The starting design was a 93-residue minibinder that lay against its target, a DUF2249 domain-containing protein from Pseudomonadota, mainly through its second helix, with help from the third. All structures and binding effects here were computed, not measured, and may be mistaken.

Target: MSACFATTIDLRRVAPPARHSLIFSSFSDLLPGQSLELINDHDPQPLNEQFQMRSPGVFSWSYLEKGPQVWRVQIGKNAASAASGASDSCCSGGACCG

Starting binder: SMLREVREVVIEEIERMFLEIARESRNPRRARRMVRRLIRIIREDSKEYVKWLERERRRRGGRLTEESAARLLIRLILALGRENLEILLNFLQ

Predicted starting complex, target first:
Amino acid sequence: MSACFATTIDLRRVAPPARHSLIFSSFSDLLPGQSLELINDHDPQPLNEQFQMRSPGVFSWSYLEKGPQVWRVQIGKNAASAASGASDSCCSGGACCG
Amino acid sequence: SMLREVREVVIEEIERMFLEIARESRNPRRARRMVRRLIRIIREDSKEYVKWLERERRRRGGRLTEESAARLLIRLILALGRENLEILLNFLQ
């Protein structure tokens, strides 16, 4: 339960004109490997297309809940170069990080 | 209502401009496909602006006039147009 998310943005509480700025600035503030949770009252598919157009390969997108009243999406910042340092984040025994 | 009519007029103007850009591009067919995607995005986002302004007008009564809401809506949709124009121009490079 302690957060897989650096932040949670509930768009239902954000005026529509402020949404893009908030989302993209929050994504920009993520460290590689971190993610944010987005909550909306409808499918934010247009936003997914904008991420694909602006930042192909840099983000990940996973639906956590698919409506119809509540839509939750995890948007993560990819650790594109993480493969070169793969063993550095966990115990050498592997099973001890369970 | 006036907000929905304003939305349609502004989006049609943006679409006309994007399609003219696409027609003059190196690959007009490819560019038109991108324009359709961008206009769809603008339509979805602007629909949320209309819903929001309608709720704000009901909540505030006469403090937010229909004309003031329409002027704000125009500015917001034009801002969407600018954002998506930038995407279109980068795509056409």
């Amino acid at each position: 339960m302690s957060a897989c998310f650096a932040t949670t943005i509930d768009l239902r509480r954000v005026a529509p004109p402020a949404r893009h700025s908030l989302i993209f600035s929050s994504f920009s503030d993520l460290l590689p490997g971190q993610s944010l949770e987005l909550i909306n009252d409808h499918d934010p598919q247009p936003l997914n297309e904008q991420f694909q157009m602006r930042s192909p390969g840099v983000f990940s997108w996973s639906y956590l809940e698919k409506g119809p009243q509540v839509w939750r999406v995890q948007i993560g910042k990819n650790a594109a170069s993480a493969a070169s340092g793969a063993s550095d984040s966990c115990c050498s025994g592997g099973a001890c990080c369970g | 209502s006036m907000l929905r009519e304003v939305r349609e007029v502004v989006i049609e103007e943006i679409e006309r401009m994007f399609l003219e850009i696409a027609r003059e591009s190196r690959n007009p067919r490819r560019a038109r496909r991108m324009v359709r995607r961008l206009i769809r995005i603008i339509r979805e986002d602007s629909k949320e602006y209309v819903k929001w302004l309608e709720r704000e007008r009901r909540r505030r009564g006469g403090r937010l006039t229909e004309e003031s809401a329409a002027r704000l809506l125009i500015r917001l949709i034009l801002a969407l147009g600018r954002e998506n124009l930038e995407i279109l121009l980068n795509f056409l490079q």

One end of the binder's second helix covered the target's Met53 and formed salt bridges to its Glu49. The middle crossed the target's Pro46 and His20, and the other end rested aromatic rings on its Ala15, Pro16 and Pro17. The third helix reached the target's Pro17, His20, Met53 and Arg54. Each step swapped binder residues in the baseline, the best design up to that point.

## Step 1: Glu48 and Glu83

Glu48 to Leu with Glu83 to Asp scored far below the baseline. Glu48 had touched the target's Pro16 and His42, near the like-charged Asp41, while Glu83 had bonded to the target's His20 and Arg54. The variant could not be placed reliably. Shorter Asp may have fallen short of those partners, though either swap could have been responsible.

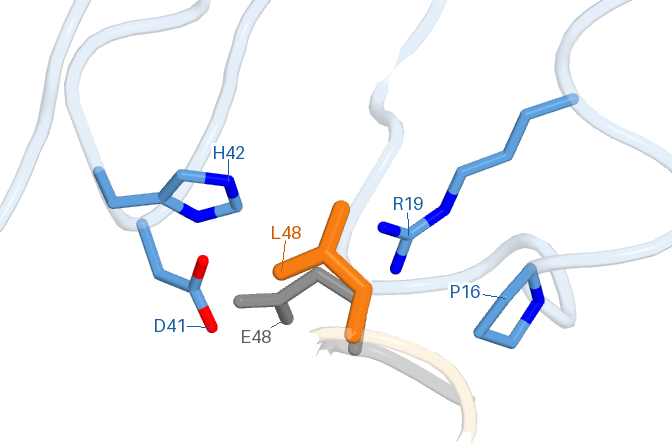
Glu48 to Leu near the target's Pro16, Arg19, Asp41 and His42, with the old side chain gray, the new one orange and target residues blue. Only one of the repeated predictions is pictured each time, with dashes for its possible hydrogen bonds; a bond that most other predictions lack is treated as absent in the text.

## Step 2: Ile41 and Glu83

Predicted affinity was lower with Ile41 to Leu and Glu83 to His. On the target, Leu41 kept Pro46 and Glu49 but traded Gln50 for Met53, and the binder's Asp45 gained a hydrogen bond to Gln50. His83 merely leaned on the target's Arg54, losing the salt bridge and the hydrogen bond to His20, a plausible cost.

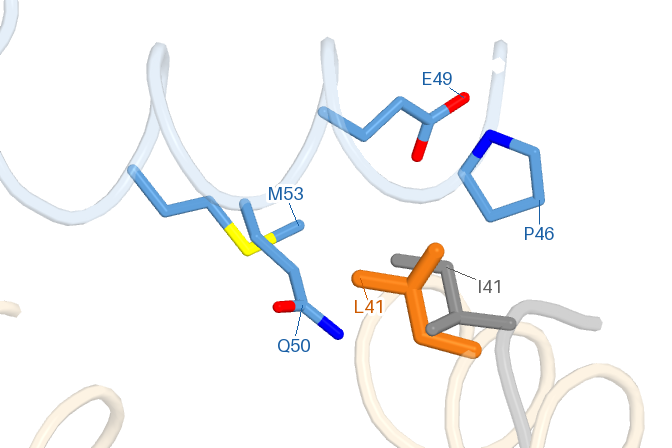
Ile41 to Leu among the target's Pro46, Glu49, Gln50 and Met53.

## Step 3: Trp52

Trp52 to Tyr was strongly disfavored by the calculation. The indole had covered the target's Ala15, Pro16 and Pro17, and without it no dependable pose emerged. Prolines stack well on aromatic faces, and a single ring was probably too small for this patch.

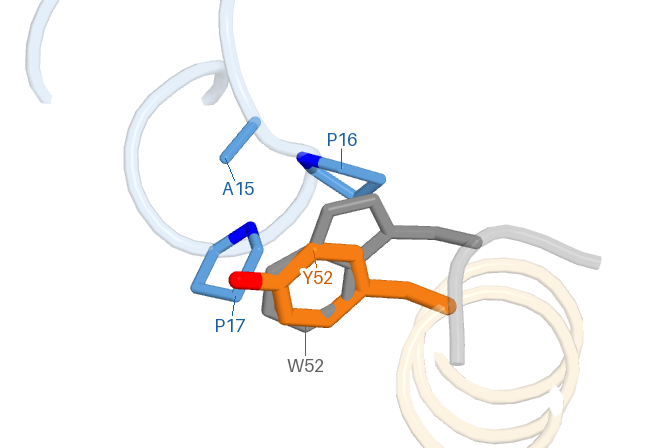
Trp52 to Tyr beside the target's Ala15, Pro16 and Pro17.

## Step 4: Glu44

Glu44 to Ile came out level in the prediction. Either side chain touched the target's Pro46, so that contact did not seem to need a charge. Elsewhere, the binder's Ile41 slipped off Pro46, and its Glu48 off the target's Pro16.

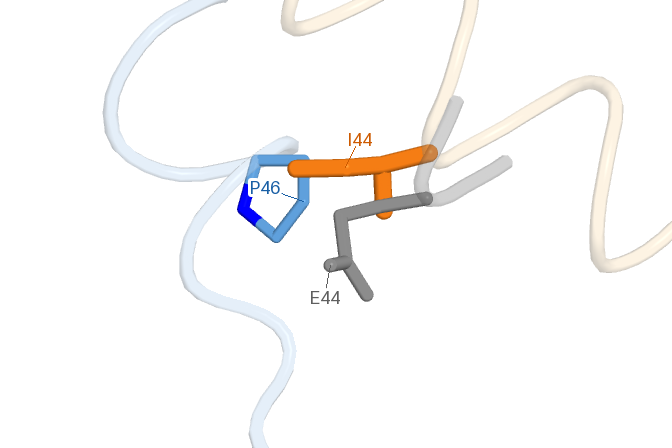
Glu44 to Ile next to the target's Pro46.

## Step 5: Met34 and Ser68

Met34 to Phe with Ser68 to Lys left predicted affinity about unchanged. Phe34 took over the packing on the target's Met53, and position 68 made no lasting target contact in either form. The binder's Ile41 and Ile87 lost touch with the target's Pro46 and Met53, respectively.

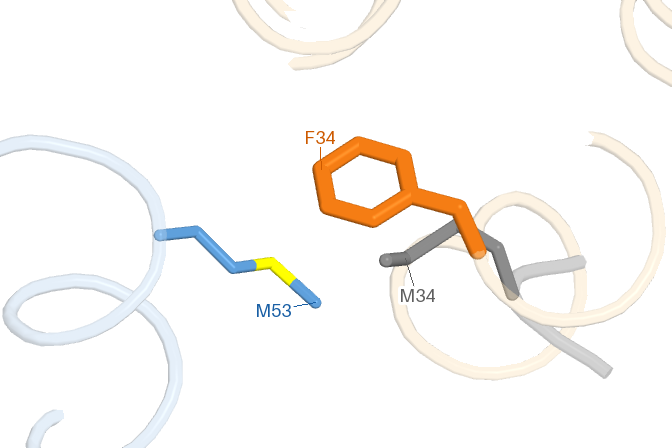
Met34 to Phe against the target's Met53.

## Step 6: Tyr49 and Trp52

Tyr49 to Phe with Trp52 to Leu fell far behind in the prediction. Both original rings had rested on the target's Pro16 and Pro17, and the variant's position was uncertain. Losing the indole was the likelier cause, given step 3, but the missing hydroxyl could not be judged separately.

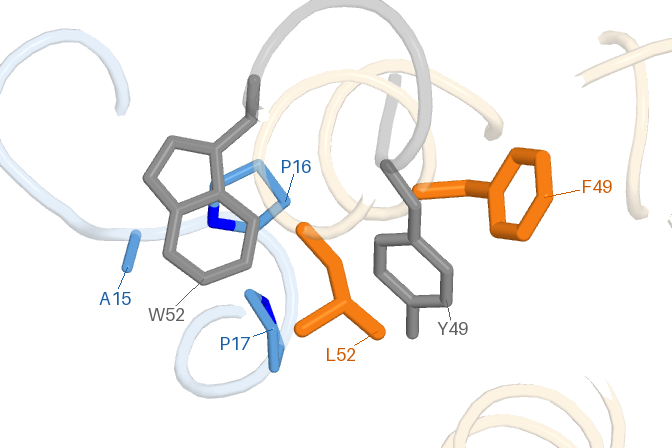
Trp52 to Leu and Tyr49 to Phe, laid onto the baseline pose by the target's Ala15, Pro16 and Pro17.

## Step 7: Glu44 and Asp45

With Glu44 to Lys and Asp45 to Asn, the design scored far below the baseline. Glu44 had touched the target's Pro46 and Asp45 had hydrogen-bonded to its His20; now no convincing complex formed. An amide may partner histidine less well than a carboxylate does, although the neighboring charge reversal could also have hurt.

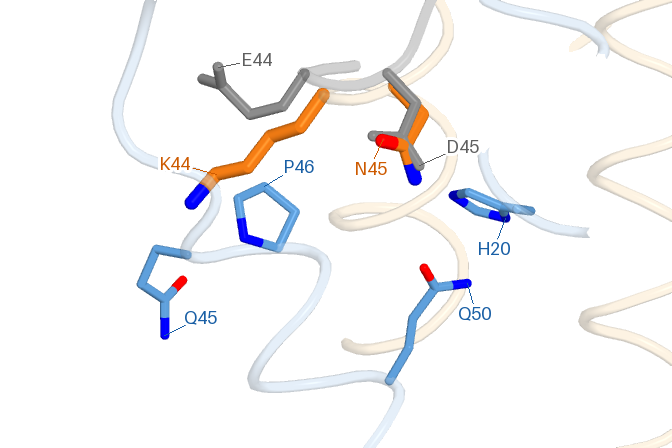
Glu44 to Lys and Asp45 to Asn near the target's His20, Gln45, Pro46 and Gln50.

## Step 8: Asp45

The calculation had no real preference for Asp45 to Glu. The longer acid kept the hydrogen bond to the target's His20 and also lay against that residue. With the carboxylate retained, the extra length was apparently tolerated.

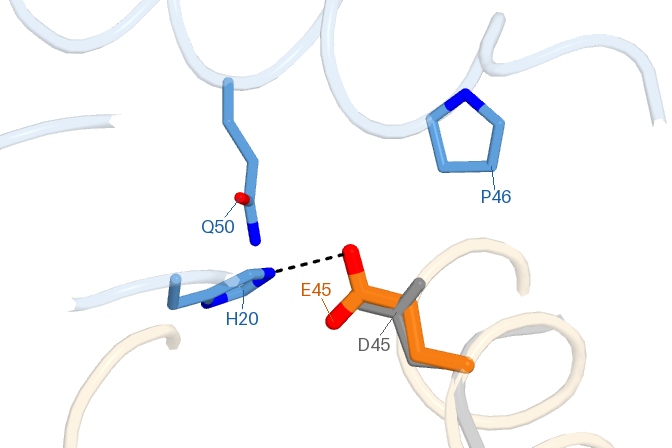
Asp45 to Glu with the target's His20, Pro46 and Gln50.

## Step 9: Trp52

Trp52 to Leu, alone this time, gave much lower predicted affinity. No trustworthy pose replaced the indole's packing on the target's Ala15, Pro16 and Pro17. This swap was enough to account for step 6, and suggested that the patch needed a broad, flat surface beyond mere hydrophobicity.

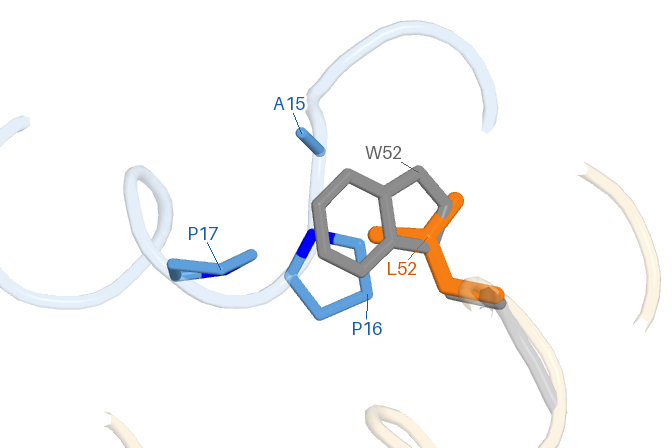
Trp52 to Leu, laid onto the baseline pose at the target's Ala15, Pro16 and Pro17.

## Step 10: Asp45 and Tyr49

Asp45 to Pro with Tyr49 to Ser was heavily disfavored by the calculation. The pair removed both a hydrogen-bond partner for the target's His20 and a ring from its Pro16 and Pro17, leaving the docking unresolved. Proline may also have distorted the second helix.

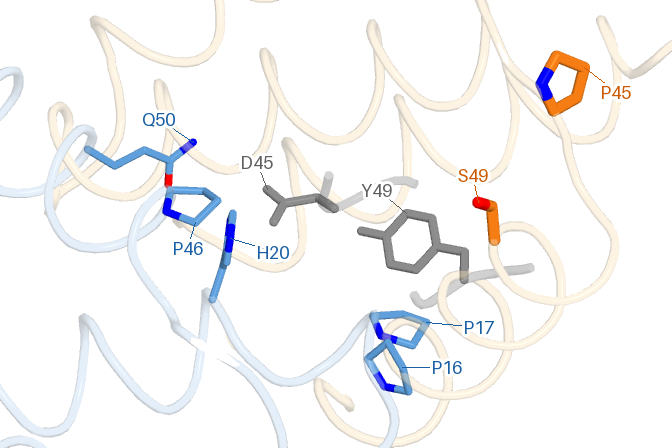
Tyr49 to Ser and Asp45 to Pro, laid onto the baseline pose near the target's Pro16, Pro17, His20, Pro46 and Gln50.

## Step 11: Arg37

Arg37 to Phe came out behind in the prediction. Arginine had both lain against the target's Met53 and formed a salt bridge with its Glu49. Phenylalanine touched both but could not pair with the acid, which probably explained the drop.

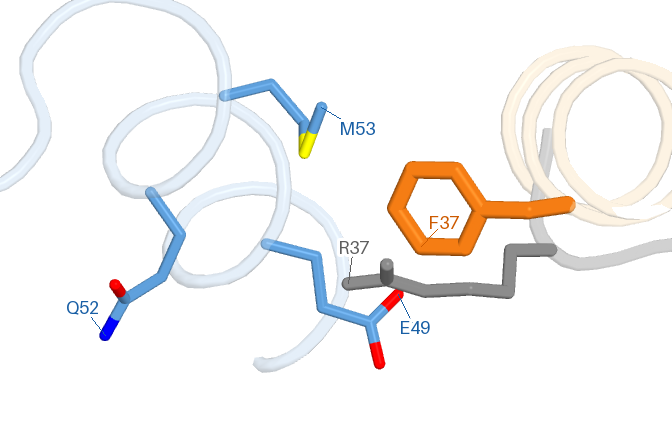
Arg37 to Phe by the target's Glu49, Gln52 and Met53.

## Step 12: Ile41 and Leu76

Predicted affinity was far lower for Ile41 to Ala with Leu76 to Phe. Ile41 had sat among the target's Pro46, Glu49 and Gln50, and Leu76 on its Pro17; the variant found no secure placement. Alanine may have left a hollow, or phenylalanine may have crowded the proline.

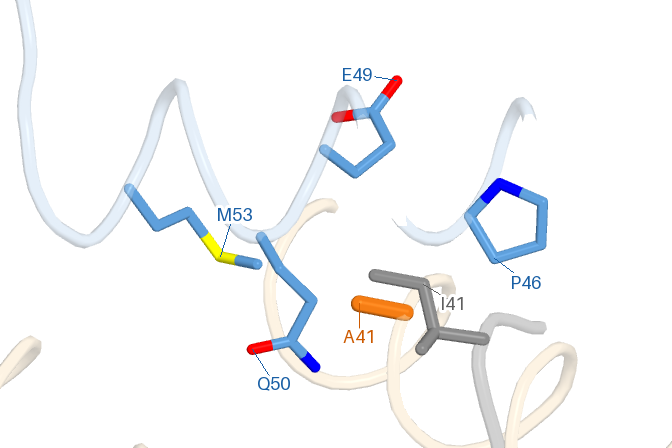
Ile41 to Ala facing the target's Pro46, Glu49, Gln50 and Met53.

## Step 13: Ile41

Ile41 to Leu by itself scored above the baseline and was carried forward. Leucine kept the target's Pro46, Glu49 and Gln50 and also reached Met53, perhaps because it branches farther from the backbone. That pointed to Glu83 to His as the liability in step 2.

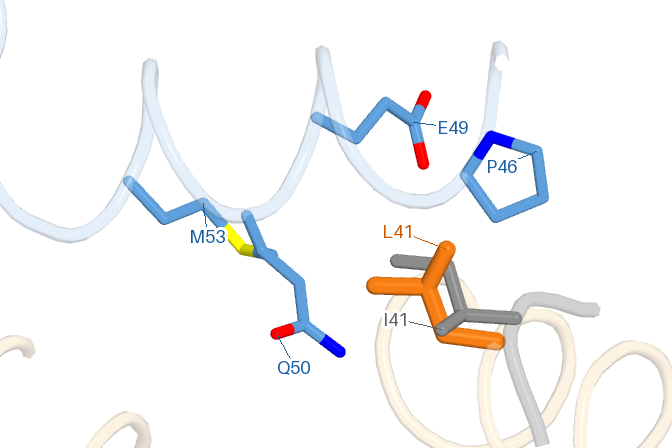
Ile41 to Leu between the target's Pro46, Glu49, Gln50 and Met53.

## Step 14: Met34 and Glu44

Met34 to Phe with Glu44 to His was favored by the calculation and joined Leu41 in the baseline. Position 34 still met the target's Met53, and position 44 its Pro46. Rings can suit both methionine and proline, but unchanged partners did not explain the gain, and neither swap had been tested alone.

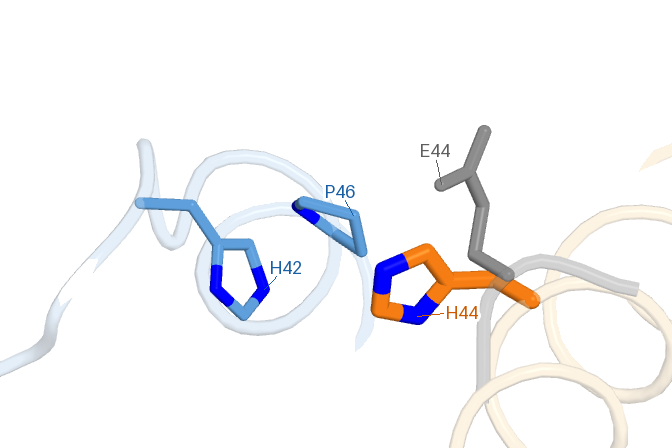
Glu44 to His near the target's His42 and Pro46.

## Step 15: Leu38 and Ile87

Leu38 to Gln with Ile87 to Val came out ahead in the prediction, and both were kept. Gln38 stayed on the target's Met53. Ile87 had by now been touching the target's Arg54, whereas Val87 met both Arg54 and Met53. The smaller side chain may have seated better, though the credit could not be divided.

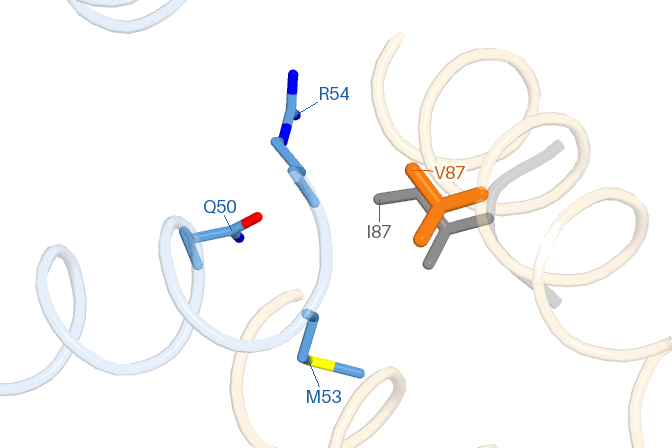
Ile87 to Val beside the target's Gln50, Met53 and Arg54.

## Step 16: Gln38 and Leu41

Gln38 to Arg with Leu41 to Arg scored far below the baseline. Gln38 had lain on the target's Met53, and Leu41 on its Pro46, Glu49 and Gln50. No reliable arrangement remained. Despite the nearby acid, long charged side chains probably fitted poorly in this closely packed region.

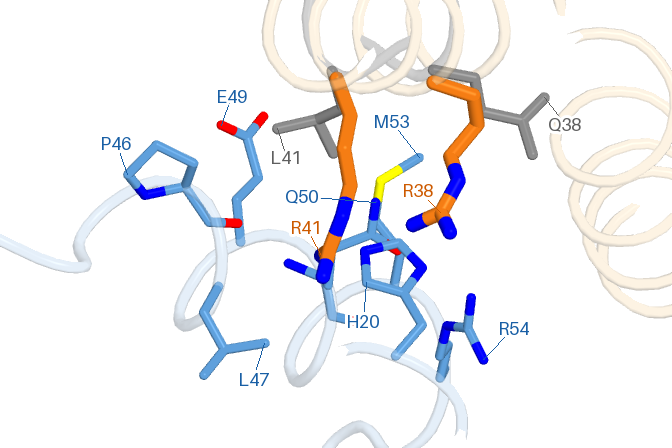
Leu41 to Arg and Gln38 to Arg, laid onto the baseline pose around the target's Pro46, Glu49, Gln50 and Met53.

## Step 17: Leu80 and Val87

Leu80 to Thr with Val87 to Lys sharply lowered predicted affinity. Leu80 had only grazed the target's His20, while Val87 had contacted its Met53 and Arg54, and the new pose was indeterminate. Lysine may have been repelled by Arg54, or threonine may have weakened the binder's third helix.

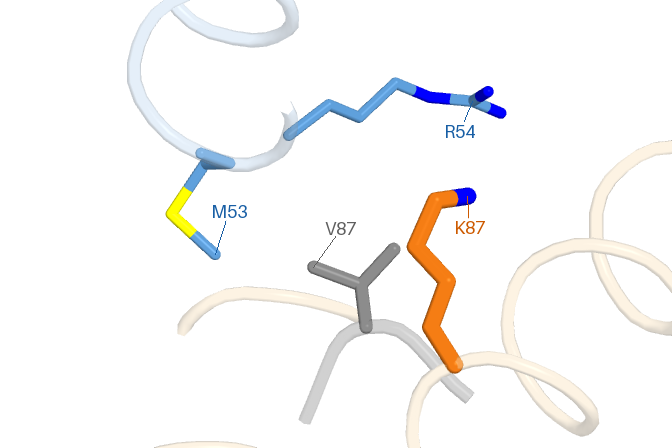
Val87 to Lys at the target's Met53 and Arg54.

## Step 18: Tyr49 and Leu80

Tyr49 to Leu with Leu80 to Trp finished far behind in the prediction, without a credible pose. The target's Pro16 and Pro17 lost an aromatic partner, and a bulky indole replaced the light touch on its His20. Either could have upset the fit.

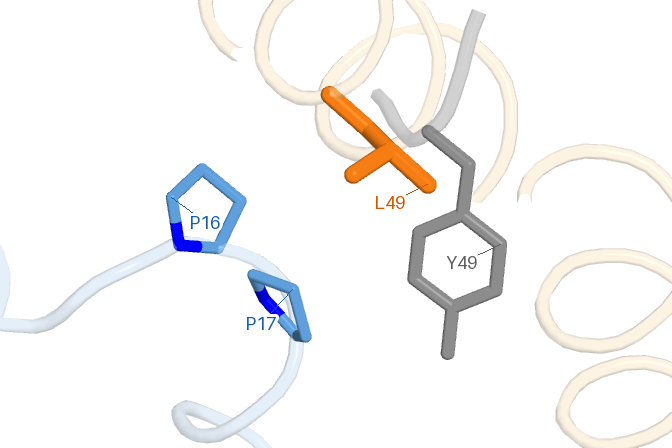
Tyr49 to Leu over the target's Pro16 and Pro17.

## The resulting design

The best design came from step 15 and carried Phe34, Gln38, Leu41, His44 and Val87. It scored far above the start, with a confidently modelled interface.

Final binder: SMLREVREVVIEEIERMFLEIARESRNPRRARRFVRRQIRLIRHDSKEYVKWLERERRRRGGRLTEESAARLLIRLILALGRENLEVLLNFLQ

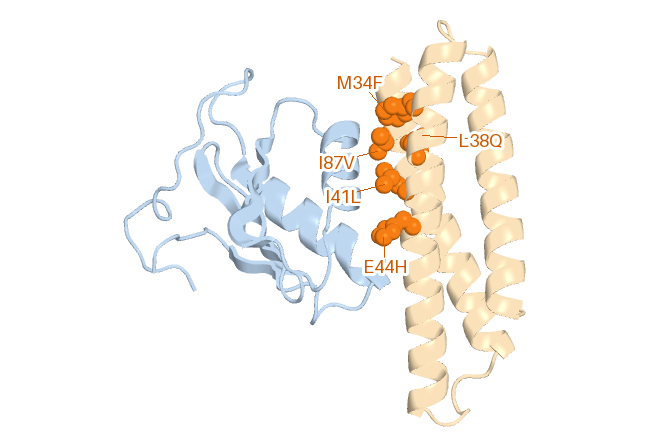
The final complex, with the target pale blue, the binder pale orange and side chains changed from the start as orange spheres.

The predictions favored broad aromatic cover for the target's Ala15, Pro16 and Pro17, above all from the binder's Trp52. Tyr49 and Leu76 supported it, though they were only ever changed alongside other residues. Centrally, the calculation preferred Leu41 against the target's Pro46, Glu49 and Gln50. Binder position 44 was more permissive, and uncharged Phe34, Gln38 and Val87 suited the target's Met53.

The favored designs also kept their polar partners: Arg37 and Arg40 for the target's Glu49, an acid at position 45 for its His20, and Glu83 for its His20 and Arg54. The clearest things to avoid were shrinking Trp52 and giving up the salt bridges of Arg37 or Glu83. Less certainly, since the evidence came from paired swaps, the predictions argued against proline in the second helix, alanine at 41, replacing Leu80, and positive charge at 38, 41 or 87.